Antibody variants against a phosphopantetheine-binding protein

The target, a phosphopantetheine-binding protein from Burkholderiaceae (possibly a single domain of it): MKAAIRTILSEVARLDVPVESLDDQADLYAAGLSSLATVHVMLAMENTLGIEIPDRLLTRQLFRSISSLAAAAEQIKQEQEAA

The starting binder, an antibody Fv with heavy and light chains: VH: EVQLVESGGGLVQPGGSLRLSCAASGFTFNFVIINWVRQAPGKGLEWVGEILLWPDGDTTHYAESVKGRFTISRDDSKNSLYLQMNSLKTEDTAVYYCARIGGARPFFFDNKELESPWGQGTTVTVSS VL: DIVMTQTPLSLSVTPGQPASISCKSSQSLLWPYGRTRLNWVLQKPGQSPQRLIYEVSNRDSGVPDRFSGSGSGTDFTLKISRVEAEDVGVYYCMQHYDHITFGQGTKLEIK

Here is the predicted structure of the unmutated complex.
């Protein structure tokens, strides 16, 4: 999951630093994640990962790090498969 | 039915302060981007700043010409946004608009419901 | 910042004749999955700006079909097949791929 998130970020997030230079807990906002870049990341996650992010998870905290994105994506995939 | 109504404009001296209001209706402040845009007399449209509204906070960005002087904030109890303008200059004289532009849910490639019509704007005049 | 360049900046047209406005962006406006974040905005004399075309080619409600938008990537065009008196005003292309930036505007006048 984290590898998929890193690929997505490198393609659409337009961060100030290379994604490879970030650890999994690095603050993406501090790394240059803009308001519209978060929309790009959300679109790419939903399409690439085949998930629908529920509105309750669309929070500022969701986009804070690679770890937060990956954890949410895994949770959503498990919930969708269980339904 | 989505509406954003600007108010609070007026005449102010250079170096003064003014707070503009943006009253929202027809939507909730949840994963929405609101922009402030201005137009100086006889000039084109200029972006001032944005706020991305989260349930657990907000993120803001500003044009370089206003960074450090202008602040966008929210008041959920009044379903409103504010543009606090400090250290005003004569070049800040303009009609100011707030509008919902960009952002929101990605399932649909039709942005029609995601953007608001522009309001009447509110006029700020900075002069001695 | 994404720079938007409009040509021409002024256009004088005989009623019933076509008009064409070009807009170029300094980088691609294509969002993931085919959405292109380019709008056309019209400001009629004495009025607030209003959205005319969204996402390159989609007419907003109430916009006549004589208006059409086209383009991709970095090159975009607004066409009016037959200009009418009510079409006068300033036309802006606008990107909302990363923040918002506007072209300089194209003033359309009737000859």
């Amino acid at each position: 999951m984290k590898a998929a998130i890193r690929t997505i970020l490198s393609e659409v997030a337009r961060l100030d630093v290379p994604v490879e230079s970030l650890d999994d807990q690095a603050d993406l906002y501090a790394a240059g994640l803009s308001s519209l870049a978060t929309v790009h990341v959300m679109l790419a996650m939903e399409n690439t990962l085949g998930i629908e992010i529920p509105d309750r998870l669309l929070t500022r905290q969701l986009f804070r790090s690679i770890s937060s994105l990956a954890a949410a994506a895994e949770q959503i995939k498990q919930e969708q498969e269980a339904a | 039915e989505v509406q954003l109504v600007e108010s609070g404009g007026g005449l102010v001296q250079p170096g003064g302060s003014l707070r503009l209001s943006c009253a929202a209706s027809g939507f909730t402040f949840n994963f929405v981007i609101i922009n402030w845009v201005r137009q100086a007399p006889g000039k084109g449209l200029e972006w001032v700043g944005e706020i991305l509204l989260w349930p657990d906070g907000d993120t803001t960005h500003y044009a370089e010409s206003v960074k450090g002087r202008f602040t966008i904030s929210r008041d959920d109890s009044k379903n409103s946004l504010y543009l606090q303008m400090n250290s005003l200059k004569t070049e800040d004289t303009a009609v100011y608009y707030c509008a919902r532009i960009g952002g929101a849910r990605p399932f649909f490639f039709d942005n029609k419901e995601l953007e608001s019509p522009w309001g009447q704007g509110t006029t700020v005049t900075v002069s001695s | 910042d994404i720079v938007m360049t409009q040509t021409p900046l002024s256009l004088s047209v005989t009623p019933g004749q076509p008009a064409s406005i070009s807009c170029k962006s300094s980088q691609s406006l294509l969002w993931p999955y085919g959405r292109t974040r380019l709008n056309w905005v019209l400001q009629k004399p004495g009025q607030s700006p209003q959205r005319l075309i969204y996402e390159v080619s989609n007419r907003d409600s109430g916009v006549p079909d004589r208006f059409s938008g086209s383009g991709s990537g970095t090159d975009f065009t607004l066409k009016i097949s037959r200009v009418e008196a009510e079409d006068v005003g300033v036309y802006y292309c606008m990107q909302h791929y990363d923040h918002i930036t506007f072209g300089q505007g194209t003033k359309l006048e009737i000859k």

The site centres on the target helix running from S35 to T48. The heavy chain covers S35, hydrophobic residues such as V39 and M42, and the nearby stretch from D55 to F63. The light chain meets the helix around H40 and reaches across to V12 and R14. Binder residues are always marked heavy or light, and unmarked residues are the target's. Numbering is sequential along each chain.

All structures and effects here are computed, with each predicted complex judged at its interface; none is measured. Each variant is built on the template, the best design so far, and compared with it.

1. The predicted verdict on I to V at heavy position 33, with D to I at heavy position 56, is greatly reduced binding. In the template, heavy I33 rests on S35 and L36, while heavy D56 hydrogen-bonds to the backbone of R60 and Q61. An isoleucine side chain cannot form those bonds, but the variant cannot be placed reliably on the target, and neither mutation can be singled out.

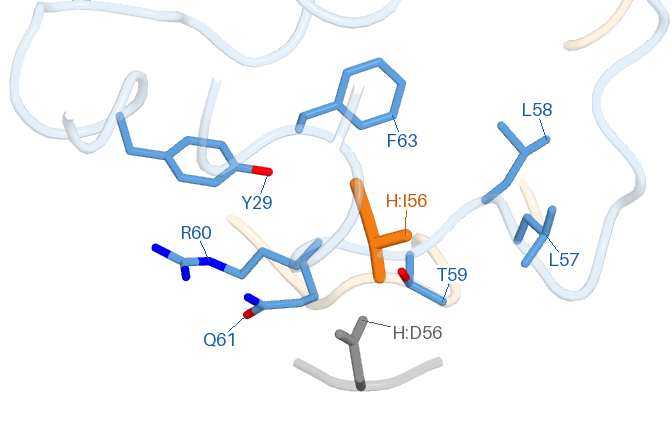
D to I at heavy 56, overlaid on the template's pose near T59, R60 and Q61, with the old side chain gray, the new one orange and target residues blue. In every panel, a dashed line is a polar contact in that particular model; some don't hold up in repeat predictions, and the text doesn't count them.

2. Carrying W to F at heavy position 54, the binder is expected to attach far more firmly. The smaller ring keeps T59, R60 and F63 and gives up T38 and L58, while heavy F31 now reaches F63. Phenylalanine probably fits this patch more comfortably, letting the neighbouring ring settle in. This variant becomes the template.

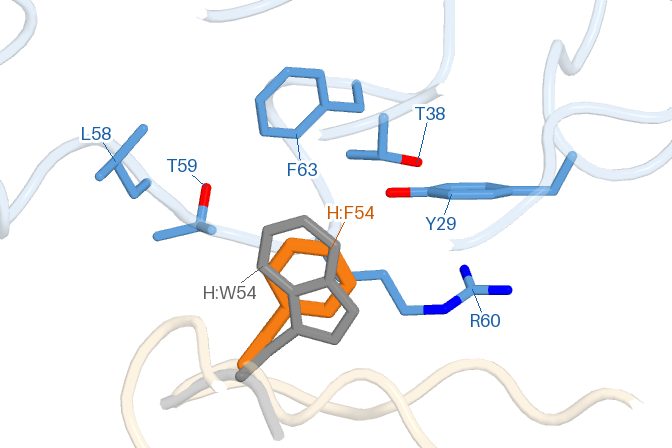
W to F at heavy 54, among target T38, L58, T59, R60 and F63.

3. Introduce I to L at heavy position 33 and T to P at heavy position 59, and you get a predicted decline in binding. Leucine keeps the contacts with S35 and L36, and proline stays on Y29 while adding R60 and a backbone hydrogen bond to S35. Elsewhere, hydrogen bonds from heavy D58 to R60 and from light W31 to H40 disappear. Proline may constrain its loop awkwardly, though its effect is not isolated.

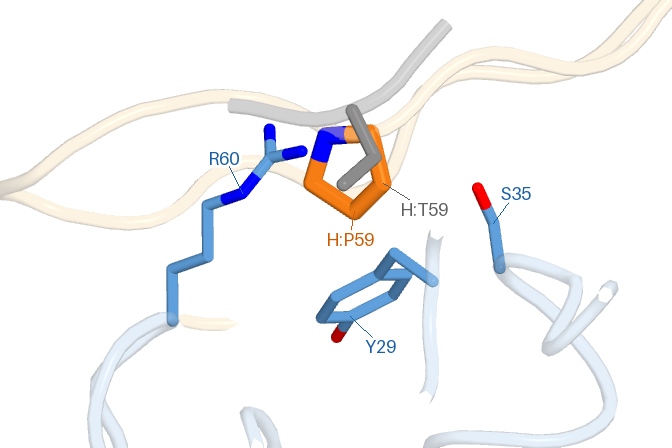
T to P at heavy 59, beside target Y29, S35 and R60.

4. With F to Y at heavy position 31 and F to E at heavy position 54, the variant is modelled to bind far less strongly than the template. The original rings together cover V39, M42, L58, T59, R60 and F63. No dependable placement emerges for the variant, but bringing a carboxylate and a hydroxyl into this largely hydrophobic region plausibly carries a cost.

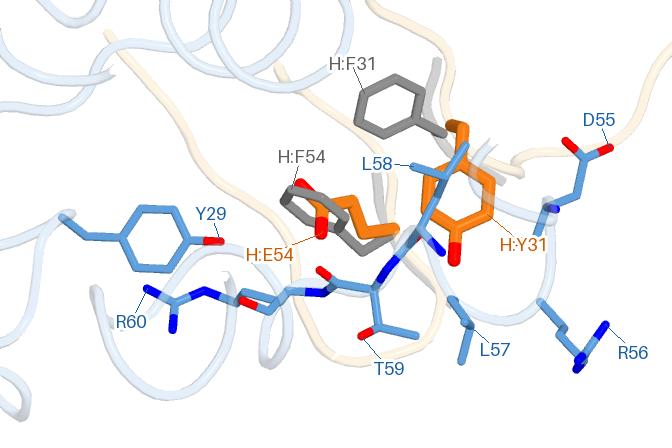
F to Y at heavy 31 and F to E at heavy 54, overlaid on the template's pose near target L58, T59 and R60.

5. Relative to the template, I to L at heavy position 33 with H to L at light position 96 makes the computed interaction stronger. Heavy L33 still lies on S35 and L36, and light L96 only grazes L36 and H40. Heavy E50 gains hydrogen bonds to the backbone of S35 and L36, heavy L52 reaches V39, and light W31 loses its bond to H40. These shifts also occur in variant 3, so they cannot alone explain the gain. Both mutations enter the template.

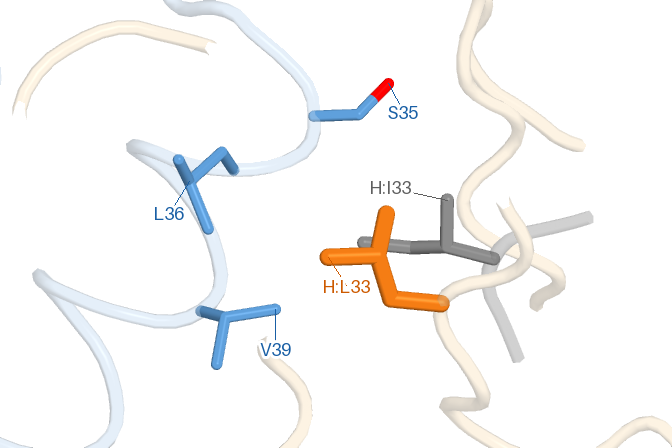
I to L at heavy 33, next to target S35, L36 and V39.

6. Binding is modelled for F to R at heavy position 108, which neither helps nor hurts appreciably. Contact moves from G50 to E52 along a target loop, with no salt bridge appearing. This spot seems to accept quite different side chains, and the template stays as it is.

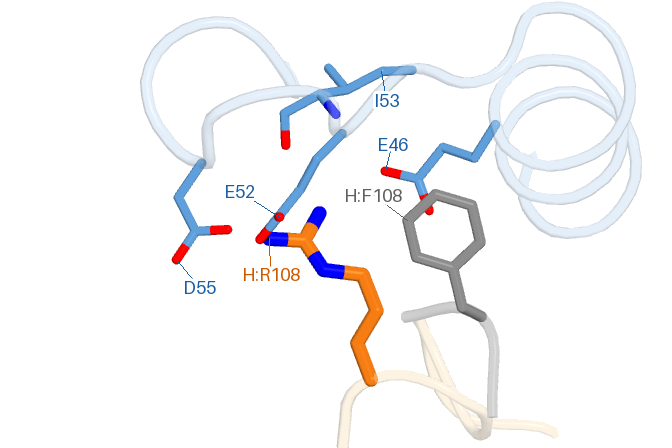
F to R at heavy 108 near target E46, E52 and D55, with the template overlaid on the variant's pose.

7. For L to I at heavy position 52 with Y to R at light position 97, the computed verdict is reduced binding. Isoleucine, which branches closer to the backbone, keeps S35 but loses T38 and V39. Light R97 hydrogen-bonds to the backbone of E11, yet puts a positive charge beside R14. Lost packing, repulsion or both could be responsible.

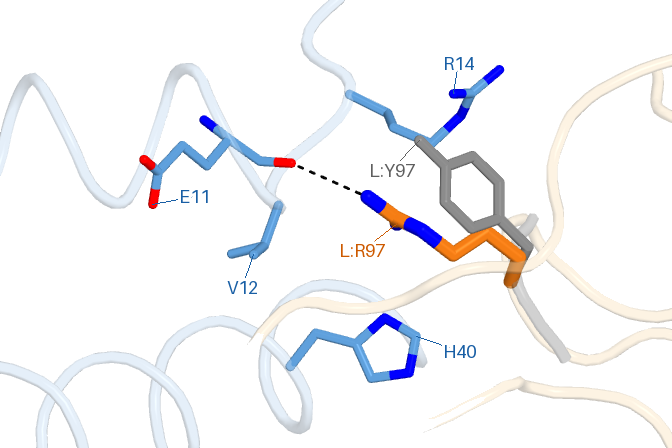
Y to R at light 97, with target E11, V12, R14 and H40.

8. Carrying F to G at heavy position 107 and W to D at light position 31, the binder is predicted to hold less firmly. Glycine gives up the contact with E52. Light W31 lies against V12, H40 and L43, whereas the short, charged aspartate only brushes H40 and L43. Losing that aromatic cover may matter in this template.

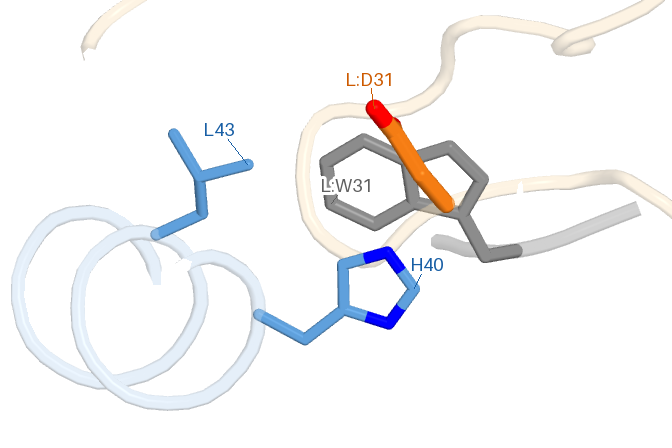
W to D at light 31 near target H40 and L43, with the template overlaid on the variant's pose.

9. Make F to G at heavy position 107 alone, and you get essentially no shift in predicted binding. The E52 contact again vanishes, so it appears dispensable. That points to the light-chain mutation as the likely cause of the decline in variant 8. The template is unchanged.

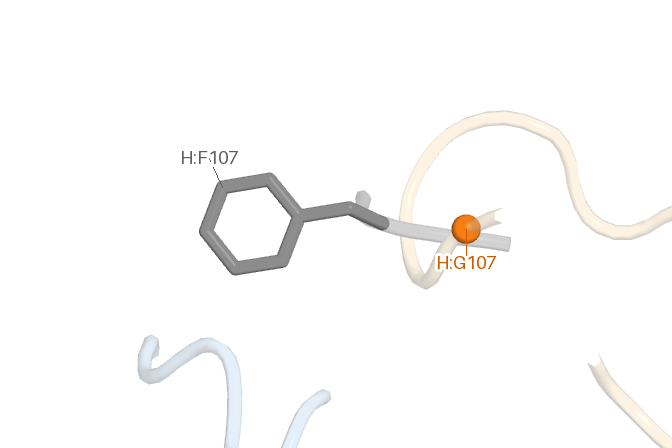
F to G at heavy 107, with the template overlaid on the variant's pose and no target residue near enough to draw.

10. With G to F at heavy position 103 and R to F at light position 37, the variant is expected to bind more strongly than the template. Both original residues hardly reach the target. Now heavy F103 lies across L36, V39 and L43, and light F37 meets H40 and L43. The rings appear to fill unused space over the central helix, though their separate contributions are unknown. Both join the template.

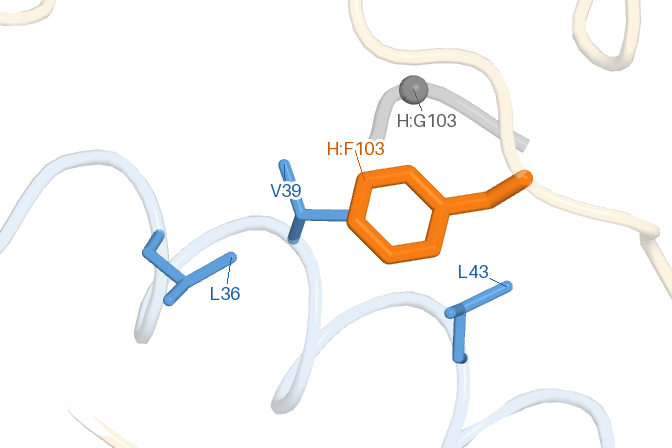
G to F at heavy 103 by target L36, V39 and L43, with the previous template overlaid on the variant's pose.

11. Against this template, L to H at light position 96 leaves the modelled interaction about as strong. The restored histidine adds contact with L36, and the hydrogen bond to H40 persists because it uses the binder's backbone. This hints that heavy L33 matters more in variant 5, although the surroundings have since changed. The template keeps leucine.

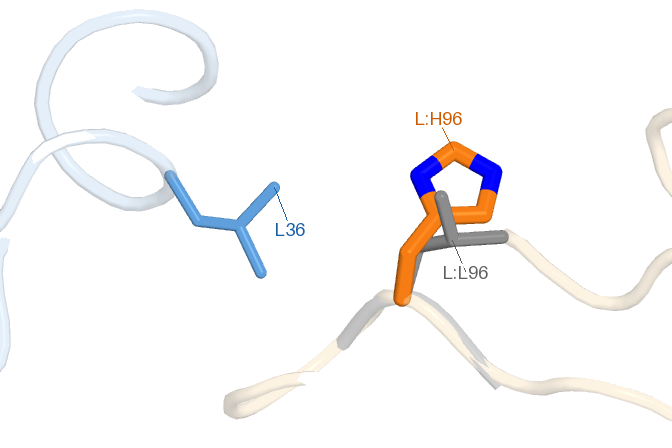
L to H at light 96, beside target L36.

12. Binding is computed for F to Q at heavy position 107 with Y to N at light position 33, which together make little difference. Glutamine trades G50, I51 and E52 for E46. Asparagine loses the tyrosine's hydrogen bond to E11 and its packing against V12 and T48, and only skims A44. These outer contacts seem to add little, and the template stands.

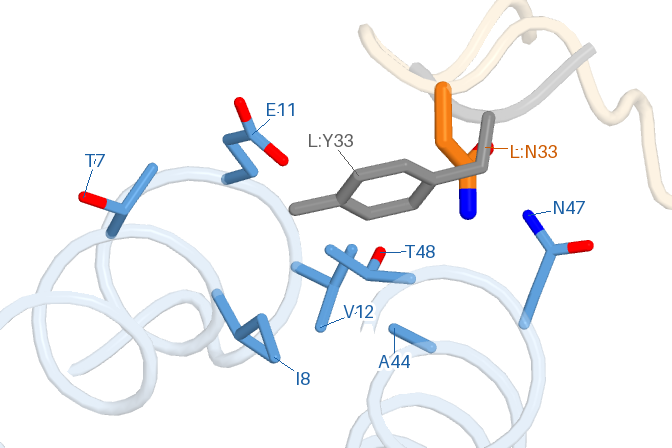
Y to N at light 33, near target E11, V12, A44 and T48.

13. The predicted verdict on F to Y at heavy position 31 with I to V at heavy position 51 is roughly unchanged binding. Tyrosine keeps M42, L58 and F63 but loses V39, while either residue at heavy 51 scarcely meets S35. Neither mutation is kept. Since tyrosine is tolerated here, the glutamate becomes the main suspect in variant 4.

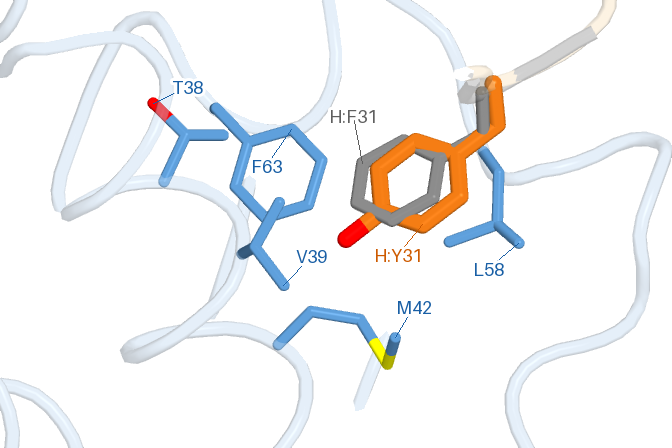
F to Y at heavy 31, among target V39, M42, L58 and F63.

14. Given F to D at heavy position 54, the binder is expected to attach less firmly. Aspartate keeps T59 and R60 but leaves F63. It hydrogen-bonds to the backbone of R60, while heavy D56 loses its own bond there. Together with variants 2 and 4, this suggests that the patch prefers a compact aromatic ring to an acid.

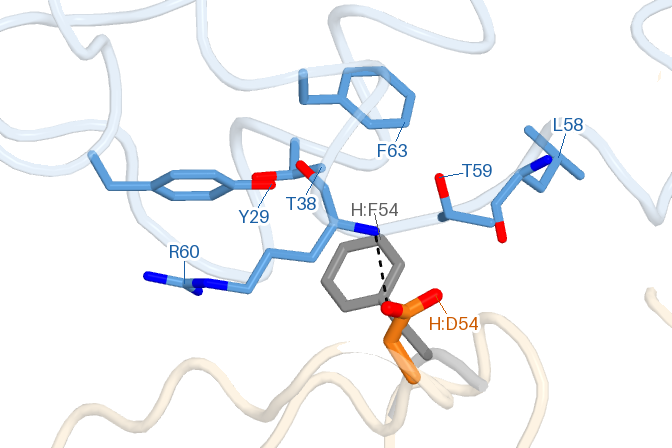
F to D at heavy 54, with target T59, R60 and F63.

15. Introduce W to D at light position 31 alone, and computed binding stays about level. Contacts with V12, H40, L43 and A44 go, while light R35 picks up L43 and the backbone of light Y97 bonds to H40. Unlike variant 8, this design has heavy F103 and light F37 covering the helix, which may make the tryptophan redundant. The template retains light W31.

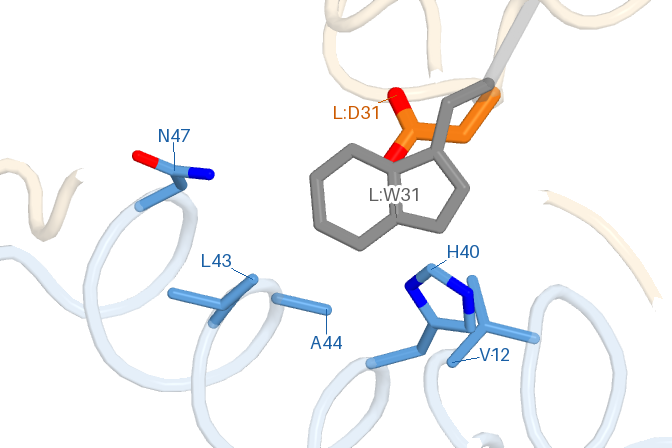
W to D at light 31, near target V12, H40, L43 and A44.

16. With P to S at light position 32 and L to M at light position 96, the variant is predicted to bind about as strongly as the template. Serine exchanges contact with V12 for hydrogen bonds to E11, and methionine reaches L36. The new bonds may merely replace bonds to water. Neither mutation is carried forward.

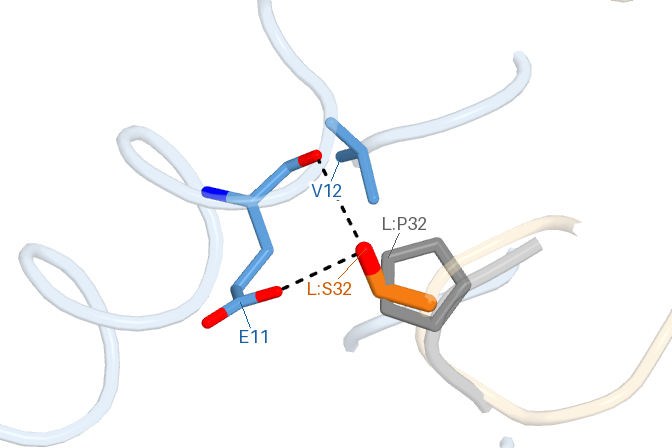
P to S at light 32, beside target E11 and V12.

17. Relative to the template, R to Y at light position 35 makes the modelled interaction neither clearly stronger nor weaker. Arginine only grazes L43 and N47, and tyrosine only N47, so probably neither is engaged enough to matter. The mutation is not kept.

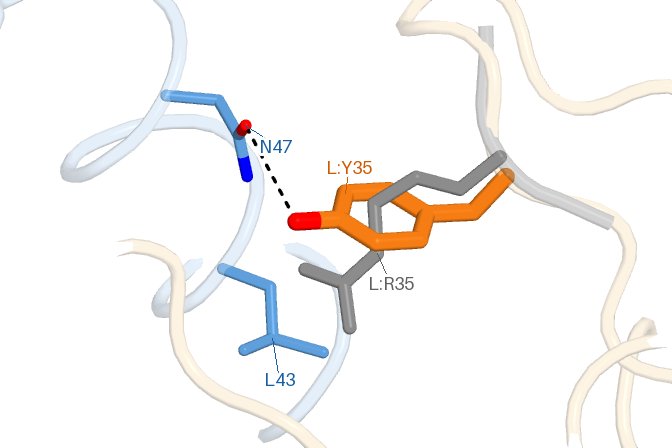
R to Y at light 35, near target L43 and N47.

The best design overall is variant 10, predicted to bind far better than the start. Its heavy chain carries I to L at position 33, W to F at position 54 and G to F at position 103. Its light chain carries R to F at position 37 and H to L at position 96.

Its sequence: VH: EVQLVESGGGLVQPGGSLRLSCAASGFTFNFVLINWVRQAPGKGLEWVGEILLFPDGDTTHYAESVKGRFTISRDDSKNSLYLQMNSLKTEDTAVYYCARIGFARPFFFDNKELESPWGQGTTVTVSS VL: DIVMTQTPLSLSVTPGQPASISCKSSQSLLWPYGRTFLNWVLQKPGQSPQRLIYEVSNRDSGVPDRFSGSGSGTDFTLKISRVEAEDVGVYYCMQLYDHITFGQGTKLEIK

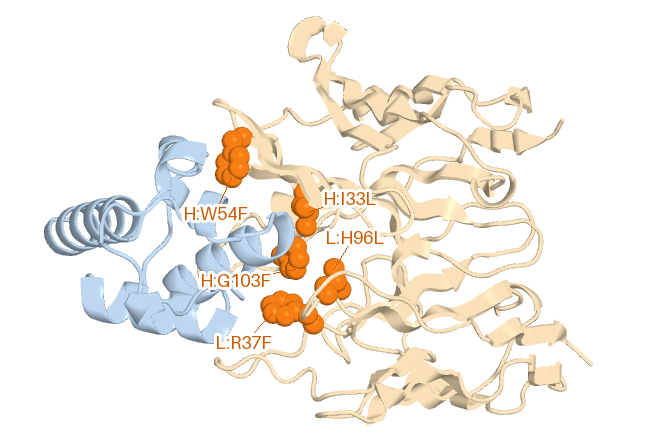
The final complex, with the target pale blue, the binder pale orange and side chains that differ from the start as orange spheres.

The predictions favor hydrophobic cover over the central helix and the patch around F63. The clearest preference is for phenylalanine at heavy 54, alongside an aromatic ring at heavy 31. Phenylalanines at heavy 103 and light 37 are favored as a pair over L36, V39, H40 and L43. Leucines at heavy 33 and 52 pack against V39, though neither is tested alone.

Polar contacts surround this core in the model. Heavy E50 and heavy H61 hydrogen-bond at S35, and heavy D56 to the backbone of R60 and Q61. Heavy R105 forms salt bridges with E46 and D55, as light D98 does with R14. Their individual worth remains untested. Heavy 107 and 108 and light 32, 33, 35 and 96 appear tolerant, as does light 31 once the helix is otherwise covered.

The predictions argue against an acid or a bulky tryptophan at heavy 54. With less certainty, because these mutations come only in pairs, they also discourage valine at heavy 33, isoleucine at heavy 52 or 56, proline at heavy 59, and a positive charge at light 97 beside the target's R14.